# Antibody replacements against an Allisonella phage tail terminator

The target is a phage tail terminator family protein from Allisonella, possibly just one domain of it. Its binding site combines helix surfaces, neighboring loops and part of a strand.

Target sequence: MINTILQGVVDALYSLYGGAIPIYTSQQKQGFEAPCFFVEFIDSQLIPELKGHYVRNLSFQISYITTFDEGDSVDYKDLYAQLAPLELGLETLKLRTGDIIRGEDISSTIDEALHIHITYPDRFYIPPTKGAFMETLKQSQHVKED

Starting antibody Fv: VH: QVQLQQSGPGLVKPSGTLSLTCAVSGAPMKRLQYWSWVRQSPGRGLEWIGGILLGGSTYYSPSLKSRVTMSVDQPKNQFSLHLTSVTAADTAVYYCARLGYEESYWGQGTLVTVSS VL: DIQLTQSPSSLSVSVGDRVTITCRASQAINNLLAWYQQKPGKAPKLLLYAADLLQSGVPSRFSGSGSGTDFTLTISSLQPEDFATYYCQHIGRYVFFGGGTKVEIK

A model of the two together, with the target as the first chain:
Amino acid sequence: MINTILQGVVDALYSLYGGAIPIYTSQQKQGFEAPCFFVEFIDSQLIPELKGHYVRNLSFQISYITTFDEGDSVDYKDLYAQLAPLELGLETLKLRTGDIIRGEDISSTIDEALHIHITYPDRFYIPPTKGAFMETLKQSQHVKED
Amino acid sequence: QVQLQQSGPGLVKPSGTLSLTCAVSGAPMKRLQYWSWVRQSPGRGLEWIGGILLGGSTYYSPSLKSRVTMSVDQPKNQFSLHLTSVTAADTAVYYCARLGYEESYWGQGTLVTVSS
Amino acid sequence: DIQLTQSPSSLSVSVGDRVTITCRASQAINNLLAWYQQKPGKAPKLLLYAADLLQSGVPSRFSGSGSGTDFTLTISSLQPEDFATYYCQHIGRYVFFGGGTKVEIK
Repeated sequence: MINTILQGVVDALYSLYGGAIPIYTSQQKQGFEAPCFFVEFIDSQLIPELKGHYVRNLSFQISYITTFDEGDSVDYKDLYAQLAPLELGLETLKLRTGDIIRGEDISSTIDEALHIHITYPDRFYIPPTKGAFMETLKQSQHVKED
Repeated sequence: QVQLQQSGPGLVKPSGTLSLTCAVSGAPMKRLQYWSWVRQSPGRGLEWIGGILLGGSTYYSPSLKSRVTMSVDQPKNQFSLHLTSVTAADTAVYYCARLGYEESYWGQGTLVTVSS
Repeated sequence: DIQLTQSPSSLSVSVGDRVTITCRASQAINNLLAWYQQKPGKAPKLLLYAADLLQSGVPSRFSGSGSGTDFTLTISSLQPEDFATYYCQHIGRYVFFGGGTKVEIK
């Protein structure tokens, strides 16, 4: 699930920018080469809804690192130029499962890199535990008579 | 539609410099596109020479990097290949290309012969 | 450095035959492998990308499989227009091609 969405983000970045720009999925890697992307899973928020329905909000950050210019300054014009293509290109993911998912709460910040924060919902259903409770009652009442 | 048109001499003397230019039409060259040269000889098949990540670094095949340079002229929407100290082994059809993940665009090819 | 080893180097086959071409990478390349078709005097044409996804307009008789290091291109029933040379390719910062497989009429 998390890995499925992570792969969907990676695939979307390849579709947007081709294979020549490295994509790293680990923050602890040293010695990266710019320009590049970092894709990071941030957190999970599980929200119960009515009658066994759930939404799991899975948040990711995609960071774009640009090259430095000759003065060792960050190329802010490049960061600004990539903001809209990244936000729009990552809004909808076609997962390798065939499913299409749509990102929510899309926001961007720029420090020395461009950071895109996106939440992808995973909706699912778990039957209510009423059945398990009734099975326990049946077991405890086995000896009783009418 | 993106189209690539190659130009440059088809005959180069040994120890000389092979120089080719690729003119791009249909769209401007954009940052983070990967613009490459590839060559093909009968004994070697397709061989990638190098590529320019526009706005980023230029990468050369390790086997050729001591003799190859590439450049881009963004105002003219063109990029170029220079290969020095050529020998008969450099005789090949040379292609310029924009290489991507799910699409690629190629020039028409230029046969370059290295001969006295 | 990544090396792509294609096999076989050539095939002599008939129309209607099933054709299988393999490509082995010297190290894992995930699914970042493409297949190209090239006819004489023409630039290579992209057939498949991401190991198994067909490029637009490519007939469904072409299919691909594999991930990691071992990849396969299959033509389920060869047609007259499929006689060509086929190359596997990996793209990253550096680009690597396999040695090619010439598919020719018996």

Numbering runs sequentially along each chain rather than following an antibody scheme. All structures and outcomes here are computed predictions, and real binding may differ. Each candidate is built on the running best and compared with it.

## Heavy G56F/T58S

What happens when CDR-H2 takes a phenylalanine and a serine together?

The candidate ranks better and becomes the running best. Heavy G56 only grazes target T67, whereas F56 rests against both T67 and P35. Heavy position 58 makes no lasting contact with either side chain, and heavy Y59 loses its hydrogen bond and packing with target E33. Covering the nonpolar proline with an aromatic ring plausibly outweighs that loss, but neither replacement is tested alone.

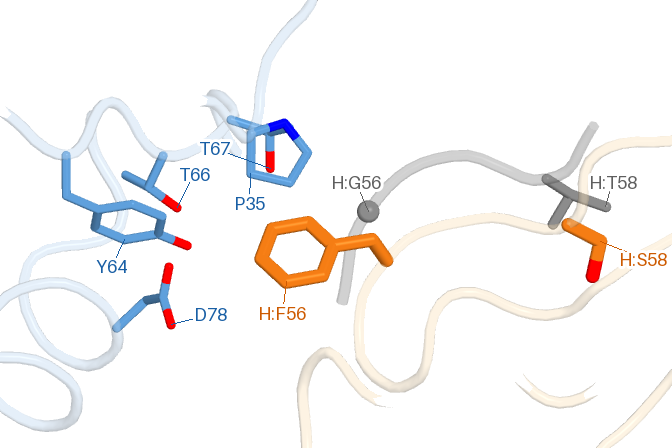
Heavy G56F/T58S near target P35, Y64, T66, T67 and D78, with old side chains gray, new ones orange and target residues blue. Here and below, any dashes link polar atoms that lie close in one sampled model; only those that persist from model to model count as bonds in the text.

## Light L53Q

How does glutamine fare in place of this CDR-L2 leucine?

It ranks far worse. Light L53 just brushes target R96, and with glutamine the complex cannot be placed reliably. A polar amide may suit this spot poorly, though so faint a contact does not explain so large a drop.

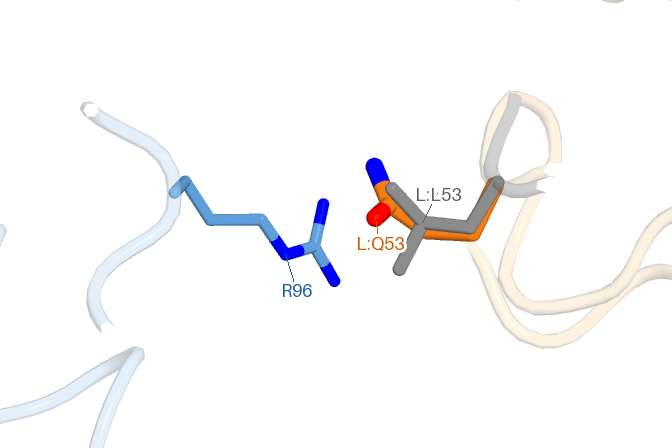
Light L53Q, laid onto the earlier design's pose, beside target R96.

## Light R93G

What follows from removing this CDR-L3 side chain?

The replacement is computed to be strongly unfavorable. Light R93 forms a salt bridge with target E33, lies against P22 and hydrogen-bonds to the backbone of A20, A34 and P35. Glycine has no side chain to do this work, which probably explains why no dependable binding arrangement emerges.

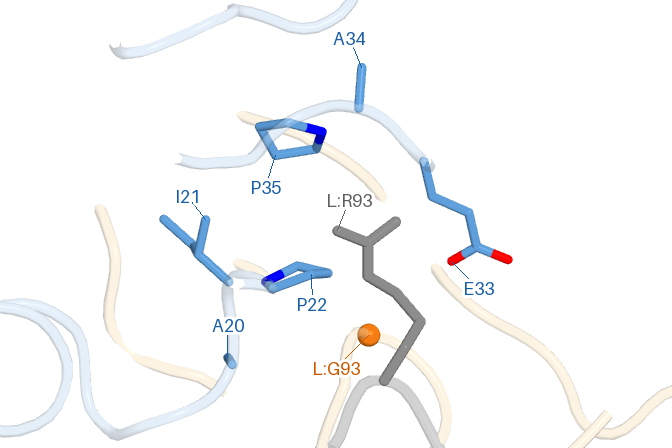
Light R93G with target A20, I21, P22, E33, A34 and P35.

## Heavy Y34L

What does exchanging a CDR-H1 tyrosine for leucine do?

The candidate ranks far worse. Heavy Y34 sits against target A20, and with leucine the docking becomes uncertain. Since leucine is also hydrophobic, the ring's reach or flat shape may be what matters beside the small alanine.

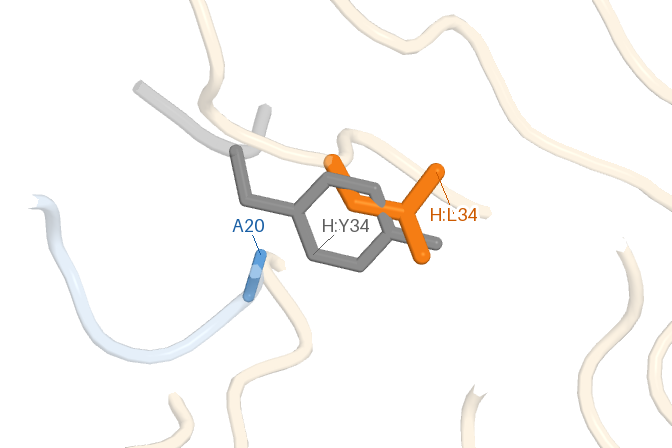
Heavy Y34L beside target A20.

## Heavy Y101H

How does histidine compare with tyrosine in CDR-H3?

It is computed to be much less favorable. Heavy Y101 hydrogen-bonds to target D11 while leaning on Y14 and G18; the histidine variant has no trustworthy placement. Histidine is aromatic and can hydrogen-bond, but may be too short to do both jobs here.

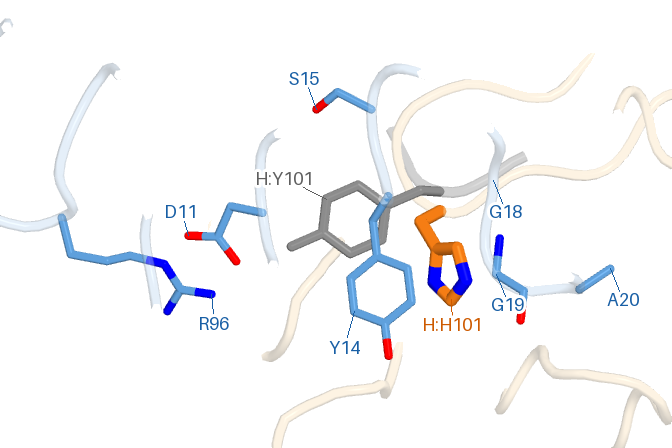
Heavy Y101H, laid onto the earlier design's pose, with target D11, Y14, S15, G18, G19, A20 and R96.

## Heavy Y101N

What about asparagine at the same position?

This candidate also ranks far worse, and its position on the target is unresolved. A short amide can donate a hydrogen bond, but probably cannot reach target D11 while covering Y14 and G18 as tyrosine does.

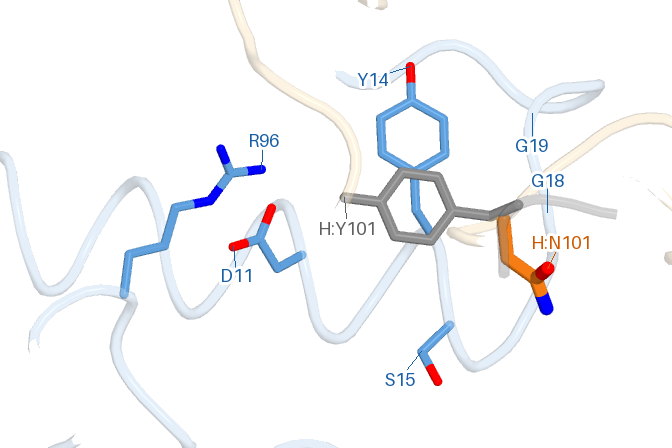
Heavy Y101N with target D11, Y14, S15, G18, G19 and R96.

## Light R93W

How does tryptophan fare in place of the CDR-L3 arginine?

The result is strongly unfavorable, with no reliable model of the complex. Tryptophan could in principle cover target P22, but it lacks the charge to pair with E33 and arginine's spread of donors for the backbone. Together with the glycine result, this suggests that arginine's chemistry matters more than its bulk.

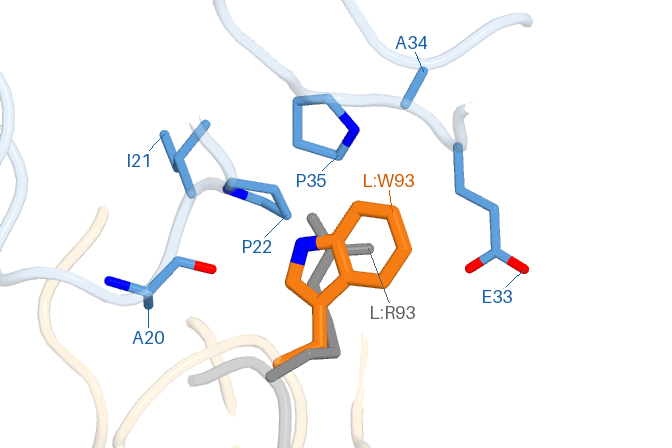
Light R93W with target A20, I21, P22, E33, A34 and P35.

## Light L32Y/G92L

What comes of enlarging residues in CDR-L1 and CDR-L3 at once?

The pair ranks far worse. In the running best, light L32 lies against target Y14, and light G92 skims G19 and A20. With both enlarged, the prediction settles on no convincing arrangement. Crowding is a plausible cause, but either replacement could be responsible.

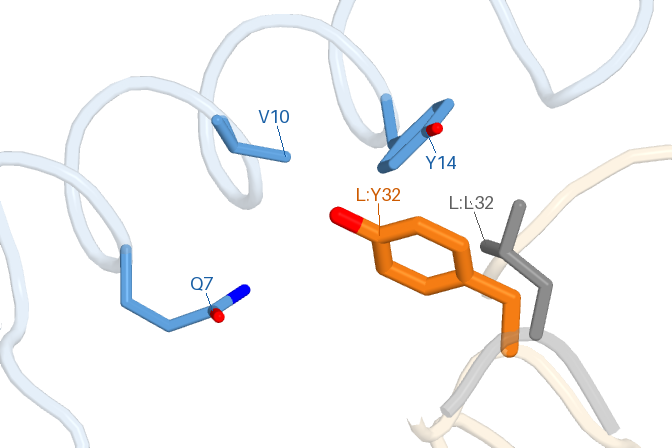
Light L32Y, laid onto the earlier design's pose, with target Q7, V10 and Y14.

## Light L53I

What does swapping the CDR-L2 leucine for its isomer do?

The candidate ranks about the same, so the running best stays. Light I53 gives up leucine's faint touch on target R96 at no apparent cost. Given the glutamine result, nonpolar character seems to count for more here than that contact.

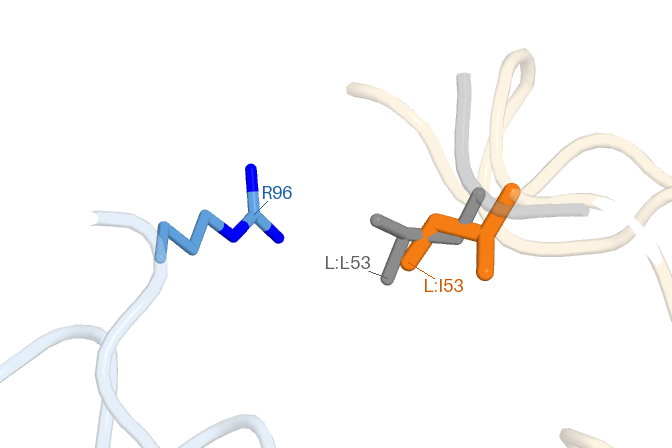
Light L53I beside target R96.

## Light G92S

How does serine fare in place of this CDR-L3 glycine?

It ranks far better and is carried forward. Like glycine, light S92 only skims target G19 and A20. Elsewhere, light L32 gains contact with target G19, while heavy Y101 loses its packing against G18 and heavy E102 against S15. Serine may steady the loop while adding little bulk, but the contacts alone do not account for the size of the gain.

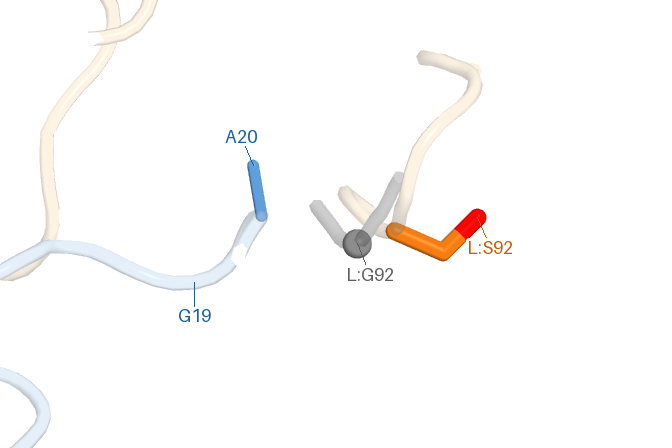
Light G92S beside target G19 and A20.

## Heavy Y101S

What happens with serine at the CDR-H3 tyrosine position?

The candidate ranks far worse and cannot be docked with confidence. Heavy Y101 now hydrogen-bonds to target D11 and rests on Y14. Serine keeps a hydroxyl but holds it close to the backbone, suggesting that the group needs the ring to carry it into place.

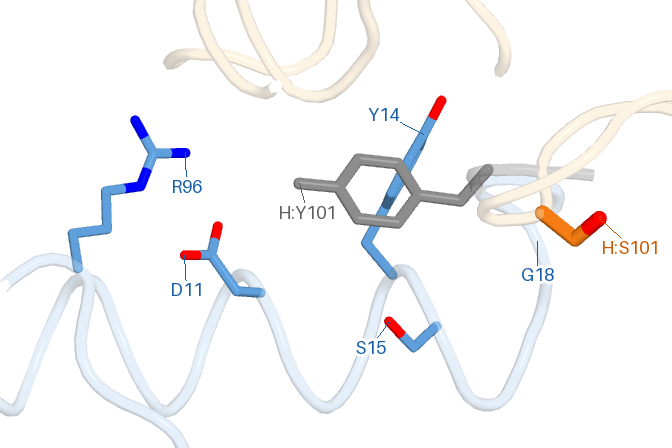
Heavy Y101S with target D11, Y14, S15, G18 and R96.

## Light N30D

What is the effect of a negative charge here in CDR-L1?

It is computed to be unfavorable. Light N30 grazes target Y14, whereas D30 makes no lasting contact, and light L32 loses touch with target G19. The two side chains are similar in shape, so the charge, or the loss of the amide's donor, may shift the loop.

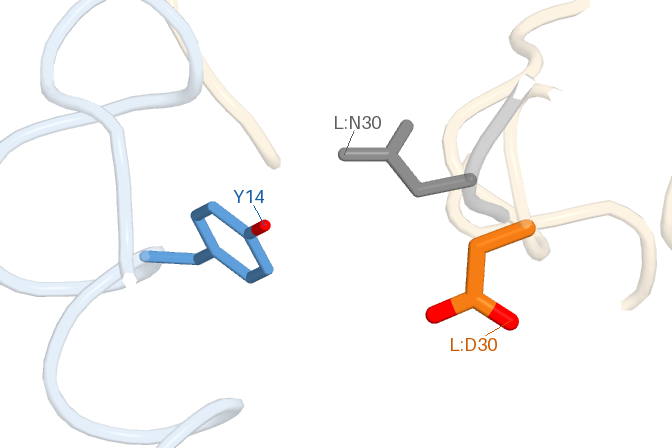
Light N30D beside target Y14.

## Light Q55K

What is the effect of a positive charge here in CDR-L2?

The candidate ranks better and becomes the running best. Neither glutamine nor lysine holds a contact with the target, yet heavy Y101 gains packing against target D11 and heavy E102 regains it against S15. The benefit appears indirect, perhaps through the positioning of CDR-H3.

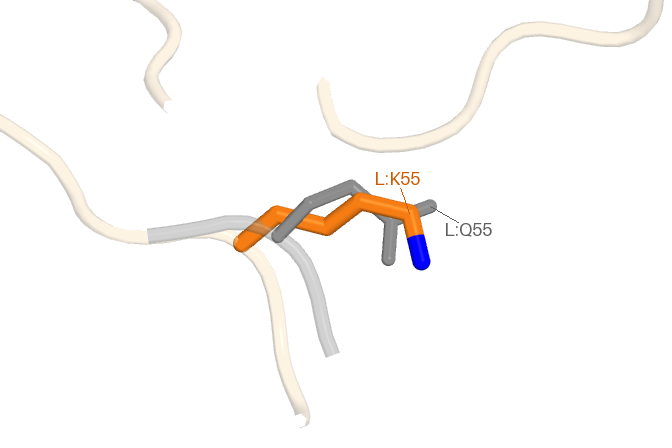
Light Q55K, with no target residue close enough to be drawn.

## Heavy Y101V

How does valine fare at the CDR-H3 tyrosine position?

The replacement is computed to be strongly unfavorable. By now heavy Y101 hydrogen-bonds to target D11 and R96 and nestles against D11, Y14 and S15. Valine touches Y14 and G18 but forms neither bond, and light I91 loses contact with target A20. All the variants tried here point to a need for both a broad ring and a far-reaching polar tip.

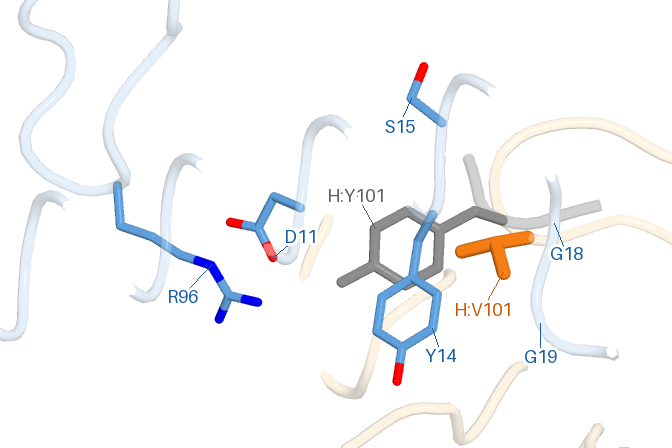
Heavy Y101V with target D11, Y14, S15, G18, G19 and R96.

## Heavy L32I/F56L

What follows from putting different hydrophobic side chains into CDR-H1 and CDR-H2?

The pair ranks far worse. Heavy L32 touches target Y17, P35, Y64 and Q82, while isoleucine keeps only Y17 and Q82. Heavy F56 covers target P35, but leucine meets the charged D78 instead. Light R93 picks up contact with P35, and light I91 loses A20. Poorer hydrophobic cover of P35 is a likely cause, though the two replacements cannot be judged separately.

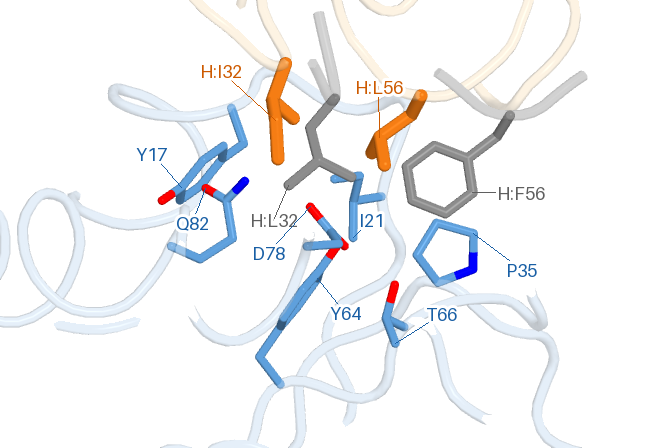
Heavy L32I/F56L with target Y17, I21, P35, Y64, T66, D78 and Q82.

## The resulting design

The overall best carries heavy G56F/T58S and light Q55K/G92S. It ranks far better than the start, and its interface is predicted with confidence.

Final antibody Fv: VH: QVQLQQSGPGLVKPSGTLSLTCAVSGAPMKRLQYWSWVRQSPGRGLEWIGGILLGFSSYYSPSLKSRVTMSVDQPKNQFSLHLTSVTAADTAVYYCARLGYEESYWGQGTLVTVSS VL: DIQLTQSPSSLSVSVGDRVTITCRASQAINNLLAWYQQKPGKAPKLLLYAADLLKSGVPSRFSGSGSGTDFTLTISSLQPEDFATYYCQHISRYVFFGGGTKVEIK

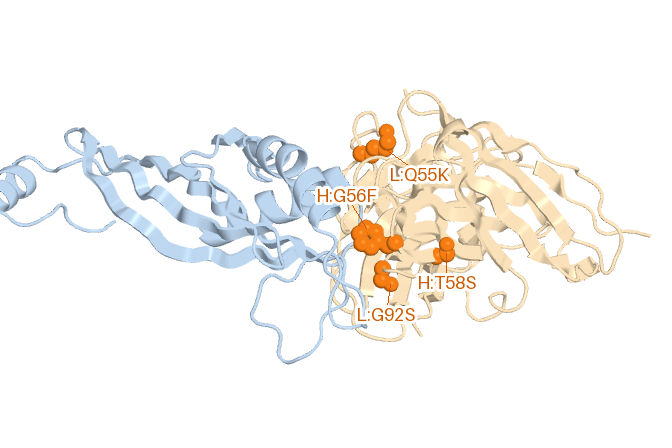
The whole final complex, with the target pale blue, the binder pale orange and side chains that differ from the start as orange spheres.

## What this target wants

The predictions favor tyrosine at heavy 101, bridging target D11 and R96 while resting on Y14 and S15. They also favor arginine at light 93, engaging target E33 and the nearby backbone, and tyrosine at heavy 34 against target A20. Every alternative tried at these positions ranks far worse.

Around target P35, the favored design supplies hydrophobic cover from heavy L32, L53 and F56, while light L32 and I91 cover target Y14, G19 and A20. The evidence for these comes from paired replacements or contacts alone. Heavy R31 forms salt bridges with target D75 and D78, and heavy E102 hydrogen-bonds to S15, but neither is tested.

At the margins, the predictions favor serine at light 92, lysine at light 55, and leucine or isoleucine at light 53. They argue against glutamine at light 53, aspartate at light 30, and the pairs light L32Y/G92L and heavy L32I/F56L.